# Antibody Fv mutations against a Streptomyces CdiI protein

The target was a CdiI C-terminal domain-containing protein from Streptomyces.

Target sequence: MDLSFWTLAYYSRSWERALRELEASENSTSCLISSITDPETANFIFCWPIYREGEAVHVQNSIIFLDGLEEEFNPQEPWRYVEARSLVDEDGNQISEWSTTISEVRRFRESIGGQ

Starting Fv, numbered sequentially along its heavy (H:) and light (L:) chains: VH: QVQLQQSGPRLVRPSQTLSLTCAISGDSITSRHVFWNWIRQSPSRGLEWLGYTVLNSRWYNDYAVSVKSRITVNPDTSRNQFTLQLNSVTPEDTALYYCARFRPTQSFLYWGQGTLVTVSS VL: QSALTQPASVSGSPGQSITISCTGTSSDIGGFNYVSWYQQHPDKAPKVLLYYVNQRASGVSSRFSGSKSGNTASLTISGLQAEDQADYHCSSLAGNDTWVFGGGTKLTVL

Co-folded model of the target and the binder:
Amino acid sequence: MDLSFWTLAYYSRSWERALRELEASENSTSCLISSITDPETANFIFCWPIYREGEAVHVQNSIIFLDGLEEEFNPQEPWRYVEARSLVDEDGNQISEWSTTISEVRRFRESIGGQ
Amino acid sequence: QVQLQQSGPRLVRPSQTLSLTCAISGDSITSRHVFWNWIRQSPSRGLEWLGYTVLNSRWYNDYAVSVKSRITVNPDTSRNQFTLQLNSVTPEDTALYYCARFRPTQSFLYWGQGTLVTVSS
Amino acid sequence: QSALTQPASVSGSPGQSITISCTGTSSDIGGFNYVSWYQQHPDKAPKVLLYYVNQRASGVSSRFSGSKSGNTASLTISGLQAEDQADYHCSSLAGNDTWVFGGGTKLTVL
């Protein structure tokens, strides 16, 4: 987590907002920004796409490319840049993912947002 | 199957330009979200990332601060390859040079075979 | 001098677990979660073992695991085997779009 652009509080607020997106429906997608530097000078941002399928939640490691966006990058809504979930990449290699439950996600969100 | 095949001279004189080529098979240099890198290895510095080229909306480059003033990495789409040019070399540039492909879901999974370049008079 | 500090050598006996450290700063390991580990046998290119601190590359044994705390990342090899004898390197994202490597650790299996 780079702190040269966002404070810890800014990450916490961003994550709380992003995790709320998963609660909107049983089949939803969100994204946590895991490290961000100044978007005006960076080529990409590191993130964790989050895919909800009923009670199951799957988390991957990814990048948001900042170049070529039709609009100015909006770090408040990172889920807008997330691609559909895939278990294999373009080369047929397995994409690593971590799995949990929506109940665990709610517990985590409440722990960071209960202030 | 992605393979990276390196070519180029193994001996370069001080003050000259070191030029290496990395030919790509099993993939396209214009693949999106793929970074085409050069990395070198020496006993004194270990592995050292040098720079990359990447195609997104256009070709972008970034380079290590230690070589930024002397390095260029160029794509060659017609030959499906990319090159390293390192200007004004000194004996400190003697190293085993690798090209490597980076993808966020794989890291540096694919490497060339390596080219040992000696900089000497 | 390498941007990331690794011990020069580590040794262990077959069946034991060993840990290799990789220490950087808040501008690399401390600031980013893209830490990778590579195994390198003599006269071979590096082979990625882990990325994103603890994600195993395809086909890598579960004997290899990774962690990070503050500015230090760690590679743990459990159930040490003779073929694990190699050089091990770490890398981290540094700044927006650059990479730094550790100096390497020679692992000897006794």

All structures and binding outcomes described here were computed, not measured.

## L:L93Y

L:Leu93 in CDR-L3 lay against target Phe46. The L:L93Y mutant was predicted to be a stronger binder than the starting Fv and became the parent sequence. The tyrosine reached both Phe44 and Phe46 of the target, so its larger ring probably covered this aromatic patch more fully.

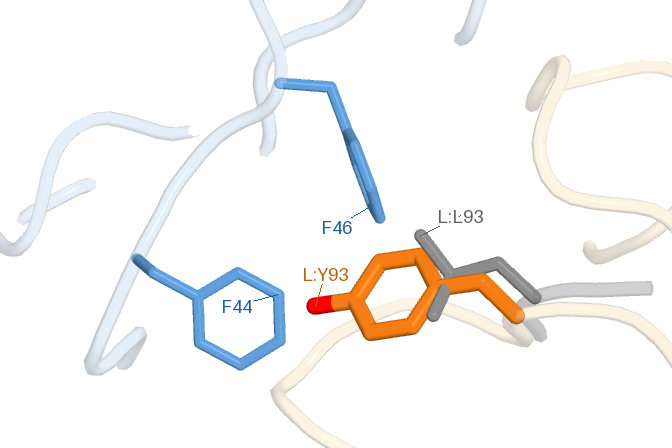
L:L93Y with target Phe44 and Phe46, showing the old side chain in gray, the new in orange and the target residues in blue. These views use one predicted model apiece and draw its polar contacts as dashes; only those that persist from model to model count as bonds in the text.

## H:L109Q + L:Q55V

H:Leu109 in CDR-H3 grazed target Asn93, while L:Gln55 in CDR-L2 touched and hydrogen-bonded to target Ser96. This mutant's modelled binding outperformed that of the parent sequence, and both mutations were kept. H:Gln109 remained peripheral, and L:Val55 met Ser96 without the hydrogen bond. That bond appeared dispensable, but the contacts did not explain the gain.

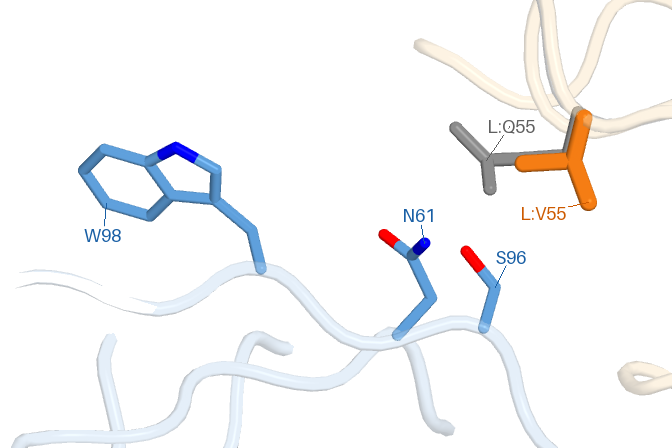
L:Q55V with target Asn61, Ser96 and Trp98.

## H:S57T

H:Ser57 in CDR-H2 hydrogen-bonded to target Asp67 through both backbone and side chain. With H:S57T, the predicted hold on the target was unchanged, and serine stayed. Threonine gave up both bonds and rested against target Gly68, possibly an even trade.

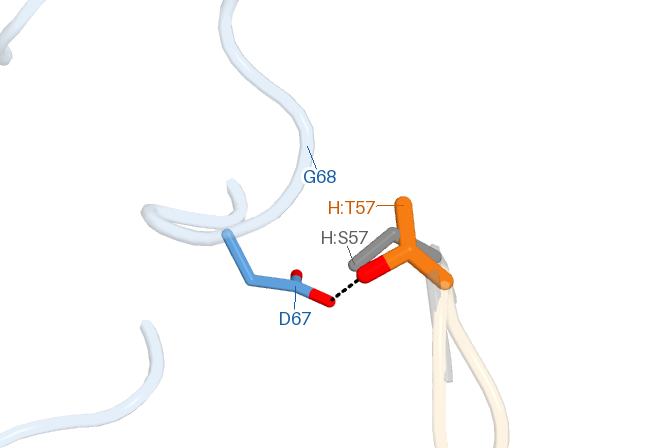
H:S57T with target Asp67 and Gly68.

## H:R58K + L:Y52E

H:Arg58 in CDR-H2 only brushed target Asp67, whereas L:Tyr52 in CDR-L2 lay against target Phe46 and Asn61. The Fv bearing both mutations was expected to stick far worse than the parent sequence and was dropped. H:Lys58 had no lasting contact, and L:Glu52 hydrogen-bonded to Asn61 but left Phe46. Exchanging a ring for a negative charge against an acidic target was a plausible cause, though neither mutation was tested alone.

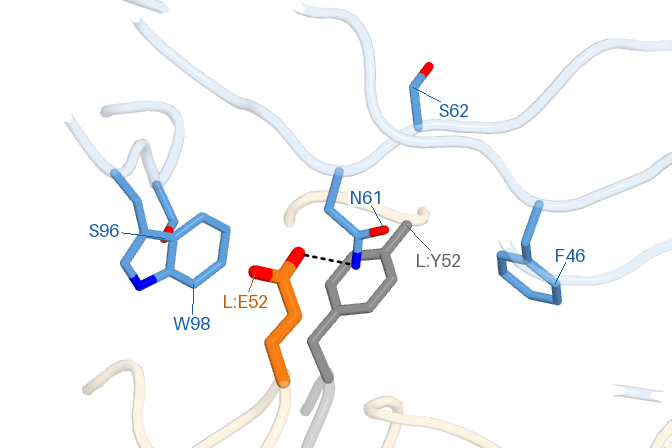
L:Y52E with target Phe46, Asn61, Ser62, Ser96 and Trp98.

## H:S31K + H:Y60L

H:Ser31 in CDR-H1 had no stable target contact, and H:Tyr60 in CDR-H2 touched target Asn43 and Asp67. The prediction was enhanced binding, and this mutant became the parent sequence. H:Lys31 formed a salt bridge with target Asp91, while H:Leu60 kept the tyrosine's partners and added target Phe65. Charge pairing, extra hydrophobic packing or both could have helped.

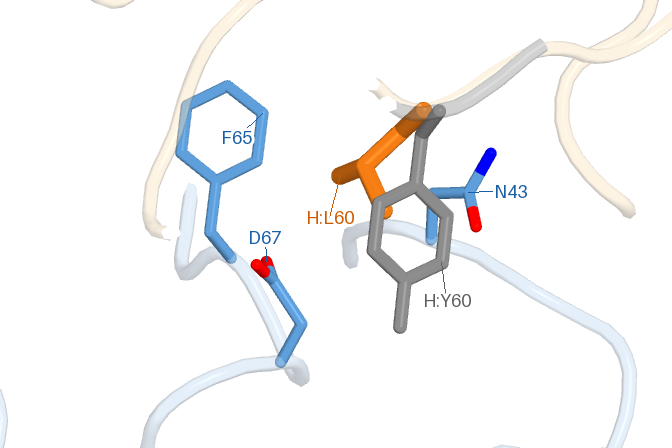
H:Y60L with target Asn43, Phe65 and Asp67.

## L:N96G

L:Asn96 in CDR-L3 hydrogen-bonded to target Thr37 and Thr41. With the parent sequence as the baseline, L:N96G kept computed affinity level and was not adopted. Glycine only skimmed Thr37, suggesting that the bonds to this target loop were worth little, as is common where water can replace them.

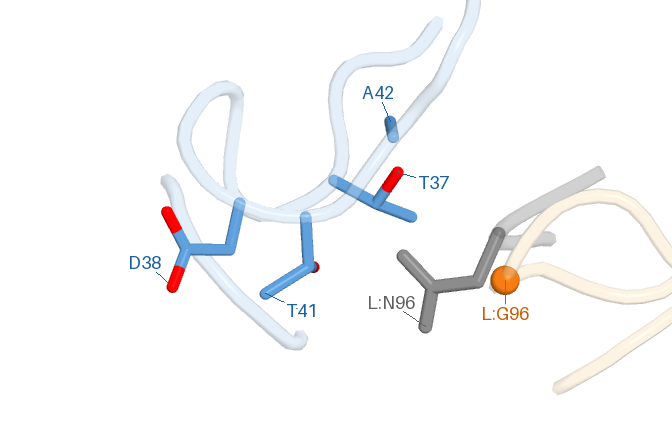
L:N96G with target Thr37, Asp38, Thr41 and Ala42.

## H:S57T + H:T105N

H:Ser57 hydrogen-bonded to target Asp67, and H:Thr105 in CDR-H3 touched and hydrogen-bonded to target Asp89. In predicted binding this mutant was no different from the parent sequence, which was retained. This time H:Thr57 kept a bond to Asp67 while meeting target Gly68, and H:Asn105 moved to target Ile95. Both sites seemed to tolerate a change of partners.

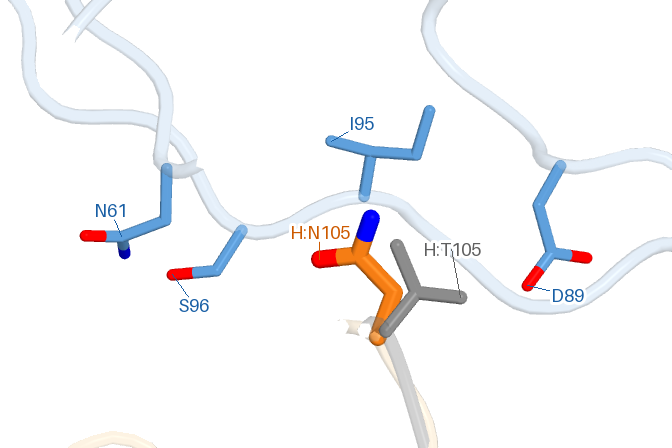
H:T105N with target Asn61, Asp89, Ile95 and Ser96.

## H:F35V + L:G31H

H:Phe35 in CDR-H1 nestled against target Phe44, Ile63 and Phe65, and the backbone of L:Gly31 in CDR-L1 hydrogen-bonded to target Asp2 and Ser35. In modelled binding the mutant underperformed the parent sequence by a wide margin, and it was discarded. H:Val35 had no steady hold on the hydrophobic cluster, while L:His31 touched target Met1 and Asp2 without the backbone bonds. Lost packing, a displaced loop or both may have been responsible.

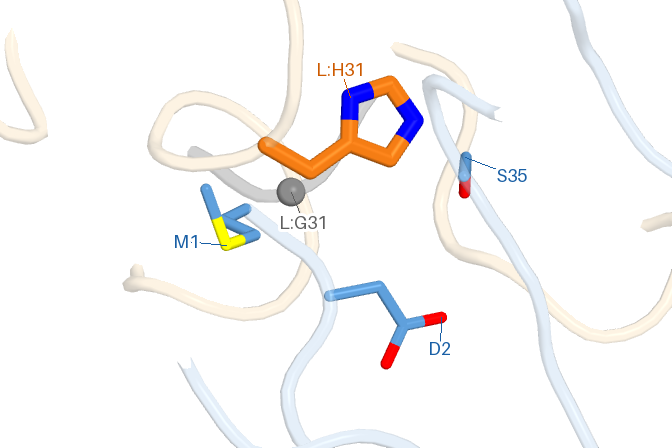
L:G31H with target Met1, Asp2 and Ser35.

## L:Y51H

Framework residue L:Tyr51 made no persistent target contact in the parent sequence. With L:Y51H, the predicted hold loosened, so tyrosine stayed. Histidine made no stable contact either, but neighbouring L:Tyr52 lost target Phe46 and CDR-H3 contacts shifted. L:Tyr51 may therefore have helped to position other binding residues.

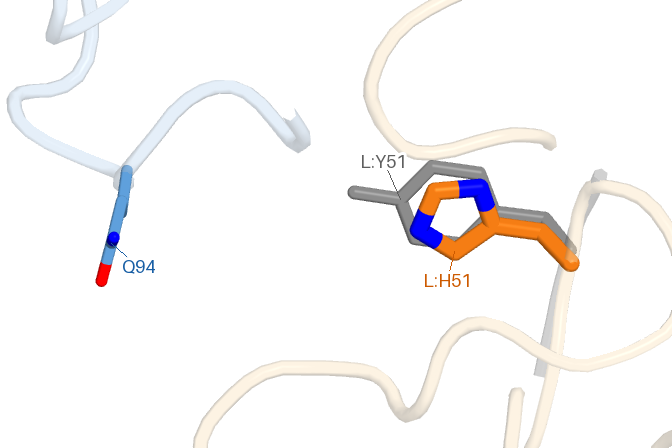
L:Y51H with target Gln94.

## L:S27K + L:G30V

In CDR-L1, L:Ser27 grazed target Asp2 and L:Gly30 grazed target Met1. The Fv bearing both mutations was expected to stick about as well as the parent sequence and was not carried forward. L:Lys27 brushed target Leu3, and L:Val30 leaned on Leu3 and formed a backbone bond with Met1. L:Gly31 lost its own backbone bonds, however, which perhaps cancelled any benefit.

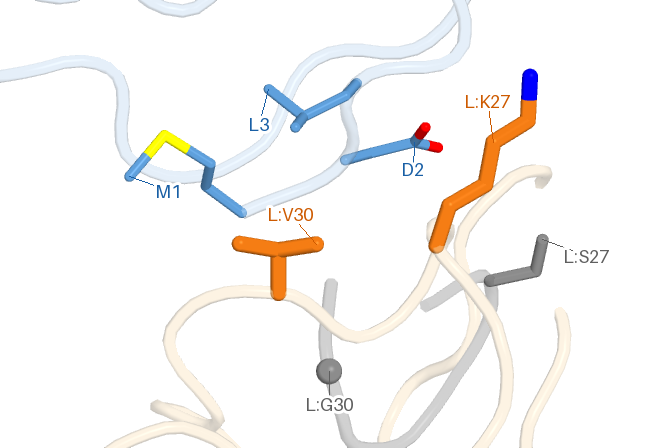
L:S27K + L:G30V with target Met1, Asp2 and Leu3.

## H:S57A + L:Y52L

H:Ser57 bonded to target Asp67, and L:Tyr52 covered target Phe46 and Asn61. The prediction was reduced binding, and neither mutation was kept. H:Ala57 preserved the backbone bond to Asp67, while L:Leu52 retained Asn61 but lost Phe46. Since H:Ser57 had already been replaced without a penalty, the missing ring was the likelier cause.

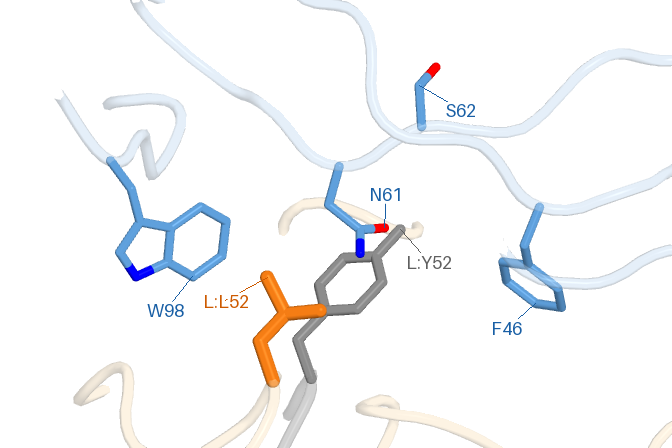
L:Y52L with target Phe46, Asn61, Ser62 and Trp98.

## H:K31E + L:N96Q

H:Lys31 paired with target Asp91, and L:Asn96 bonded to target Thr37 and Thr41. Against the parent sequence, these mutations left computed affinity at baseline and were set aside. H:Glu31 put a like charge near Asp91, while L:Gln96 kept the threonine bonds and added one to the backbone of target Asp38. Either the effects offset each other or the salt bridge mattered little.

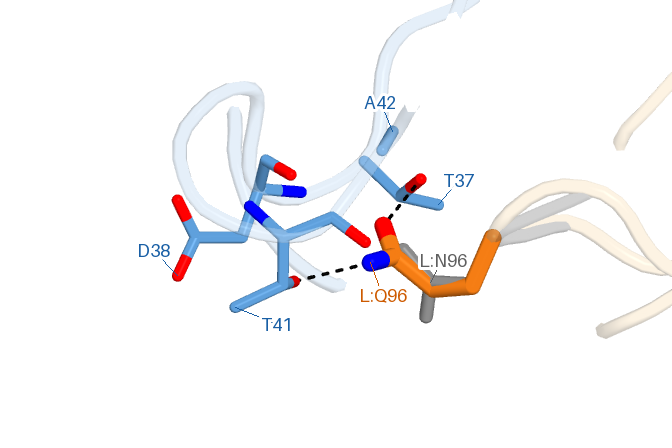
L:N96Q with target Thr37, Asp38, Thr41 and Ala42.

## H:R103V

H:Arg103 in CDR-H3 formed salt bridges with target Glu90 and Asp91. The H:R103V mutant was predicted to bind no differently from the parent sequence, and arginine stayed. Valine had no lasting target contact. The bridges were apparently expendable, perhaps because H:Lys31 and H:Arg101 also faced this acidic loop.

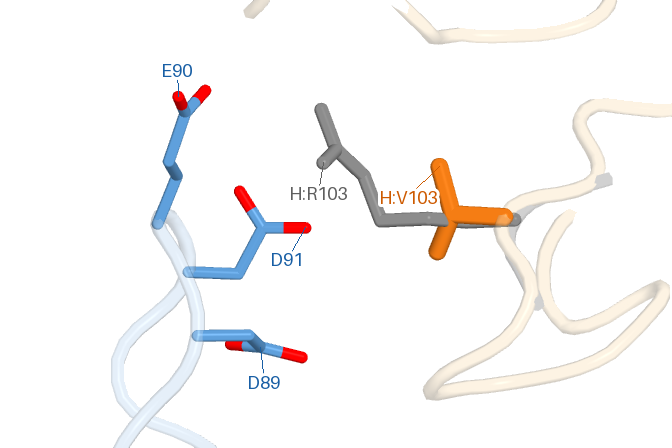
H:R103V with target Asp89, Glu90 and Asp91.

## L:V55T + L:N96Y

L:Val55 rested on target Ser96, and L:Asn96 bonded to target Thr37 and Thr41. The mutant's modelled binding paralleled that of the parent sequence, which remained in place. L:Thr55 scarcely reached Ser96, while L:Tyr96 lay across target Thr37, Asp38 and Thr41 and hydrogen-bonded to target Ser4. Both positions appeared permissive.

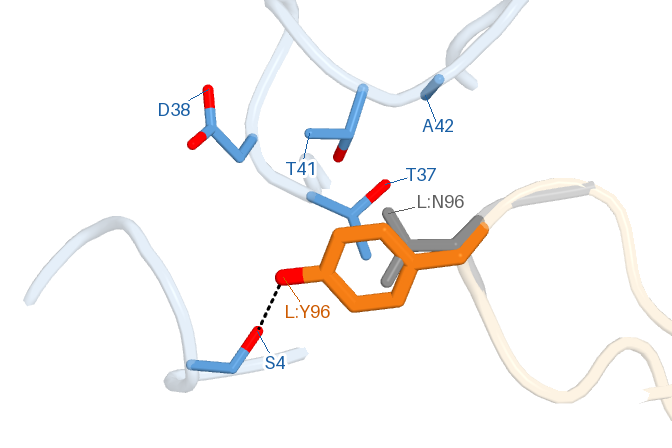
L:N96Y with target Ser4, Thr37, Asp38, Thr41 and Ala42.

## L:Y34R

L:Tyr34 in CDR-L1 sat against target Phe46. With L:Y34R, the computed hold on the target loosened, and the mutation was rejected. Arginine still touched Phe46, but L:Tyr52 no longer did. A flexible, charged side chain probably fitted this aromatic cluster less well than a ring.

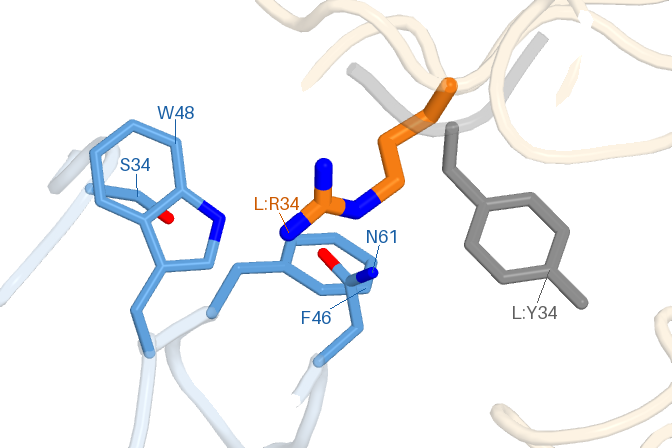
L:Y34R with target Ser34, Phe46, Trp48 and Asn61.

## L:G31D + L:Y52H

L:Gly31 made backbone bonds to target Asp2 and Ser35, and L:Tyr52 contacted target Phe46 and Asn61. The Fv bearing these mutations was predicted to stick less well than the parent sequence and was not kept. L:Asp31 engaged target Met1 instead, and L:His52 exchanged its packing for a hydrogen bond to target Ser96. Either set of lost contacts could have explained the decline.

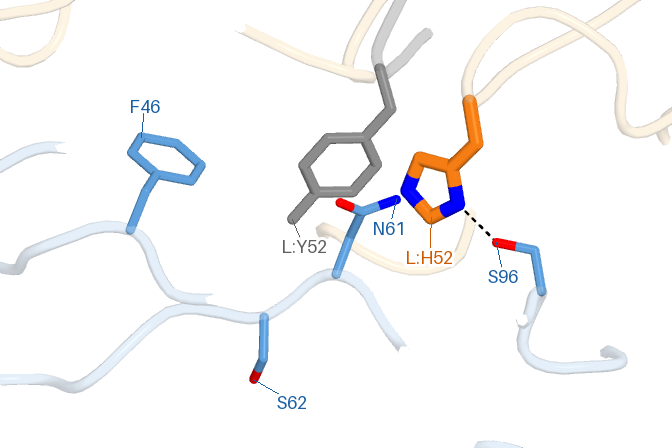
L:Y52H with target Phe46, Asn61, Ser62 and Ser96.

## H:S31K + H:Y60L + H:L109Q + L:Q55V + L:L93Y

The best design carried these five mutations. It was predicted to bind far better than the starting Fv, with a confidently modelled interface.

Final sequence: VH: QVQLQQSGPRLVRPSQTLSLTCAISGDSITKRHVFWNWIRQSPSRGLEWLGYTVLNSRWLNDYAVSVKSRITVNPDTSRNQFTLQLNSVTPEDTALYYCARFRPTQSFQYWGQGTLVTVSS VL: QSALTQPASVSGSPGQSITISCTGTSSDIGGFNYVSWYQQHPDKAPKVLLYYVNVRASGVSSRFSGSKSGNTASLTISGLQAEDQADYHCSSYAGNDTWVFGGGTKLTVL

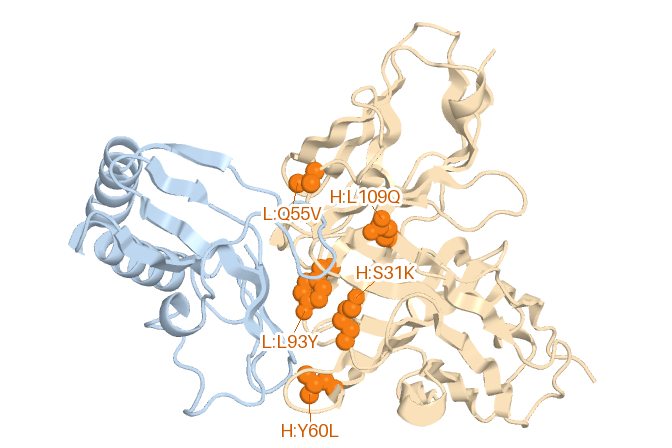
The final complex, with the target in pale blue, the Fv in pale orange and side chains that differ from the start as orange spheres.

Above all, the predictions favored covering the target's hydrophobic strand residues Phe44, Phe46, Ile63 and Phe65. Aromatic side chains did much of this: L:Tyr93 and L:Tyr34 were supported by single mutations, and L:Tyr52 and H:Phe35 only by paired ones. H:Leu60 extended the coverage, although its contribution was never isolated. The predictions also favored keeping L:Tyr51 as a likely support and, less certainly, L:Gly31 for its backbone bonds.

Polar contacts with the target's loops were more forgiving, as H:Ser57, H:Arg103 and L:Asn96 could each be replaced with little change in predicted affinity. The changes to avoid were those that shrank the key aromatic side chains or replaced them with charges. Every mutant that separated L:Tyr52, or its replacement, from target Phe46 was predicted to bind more weakly.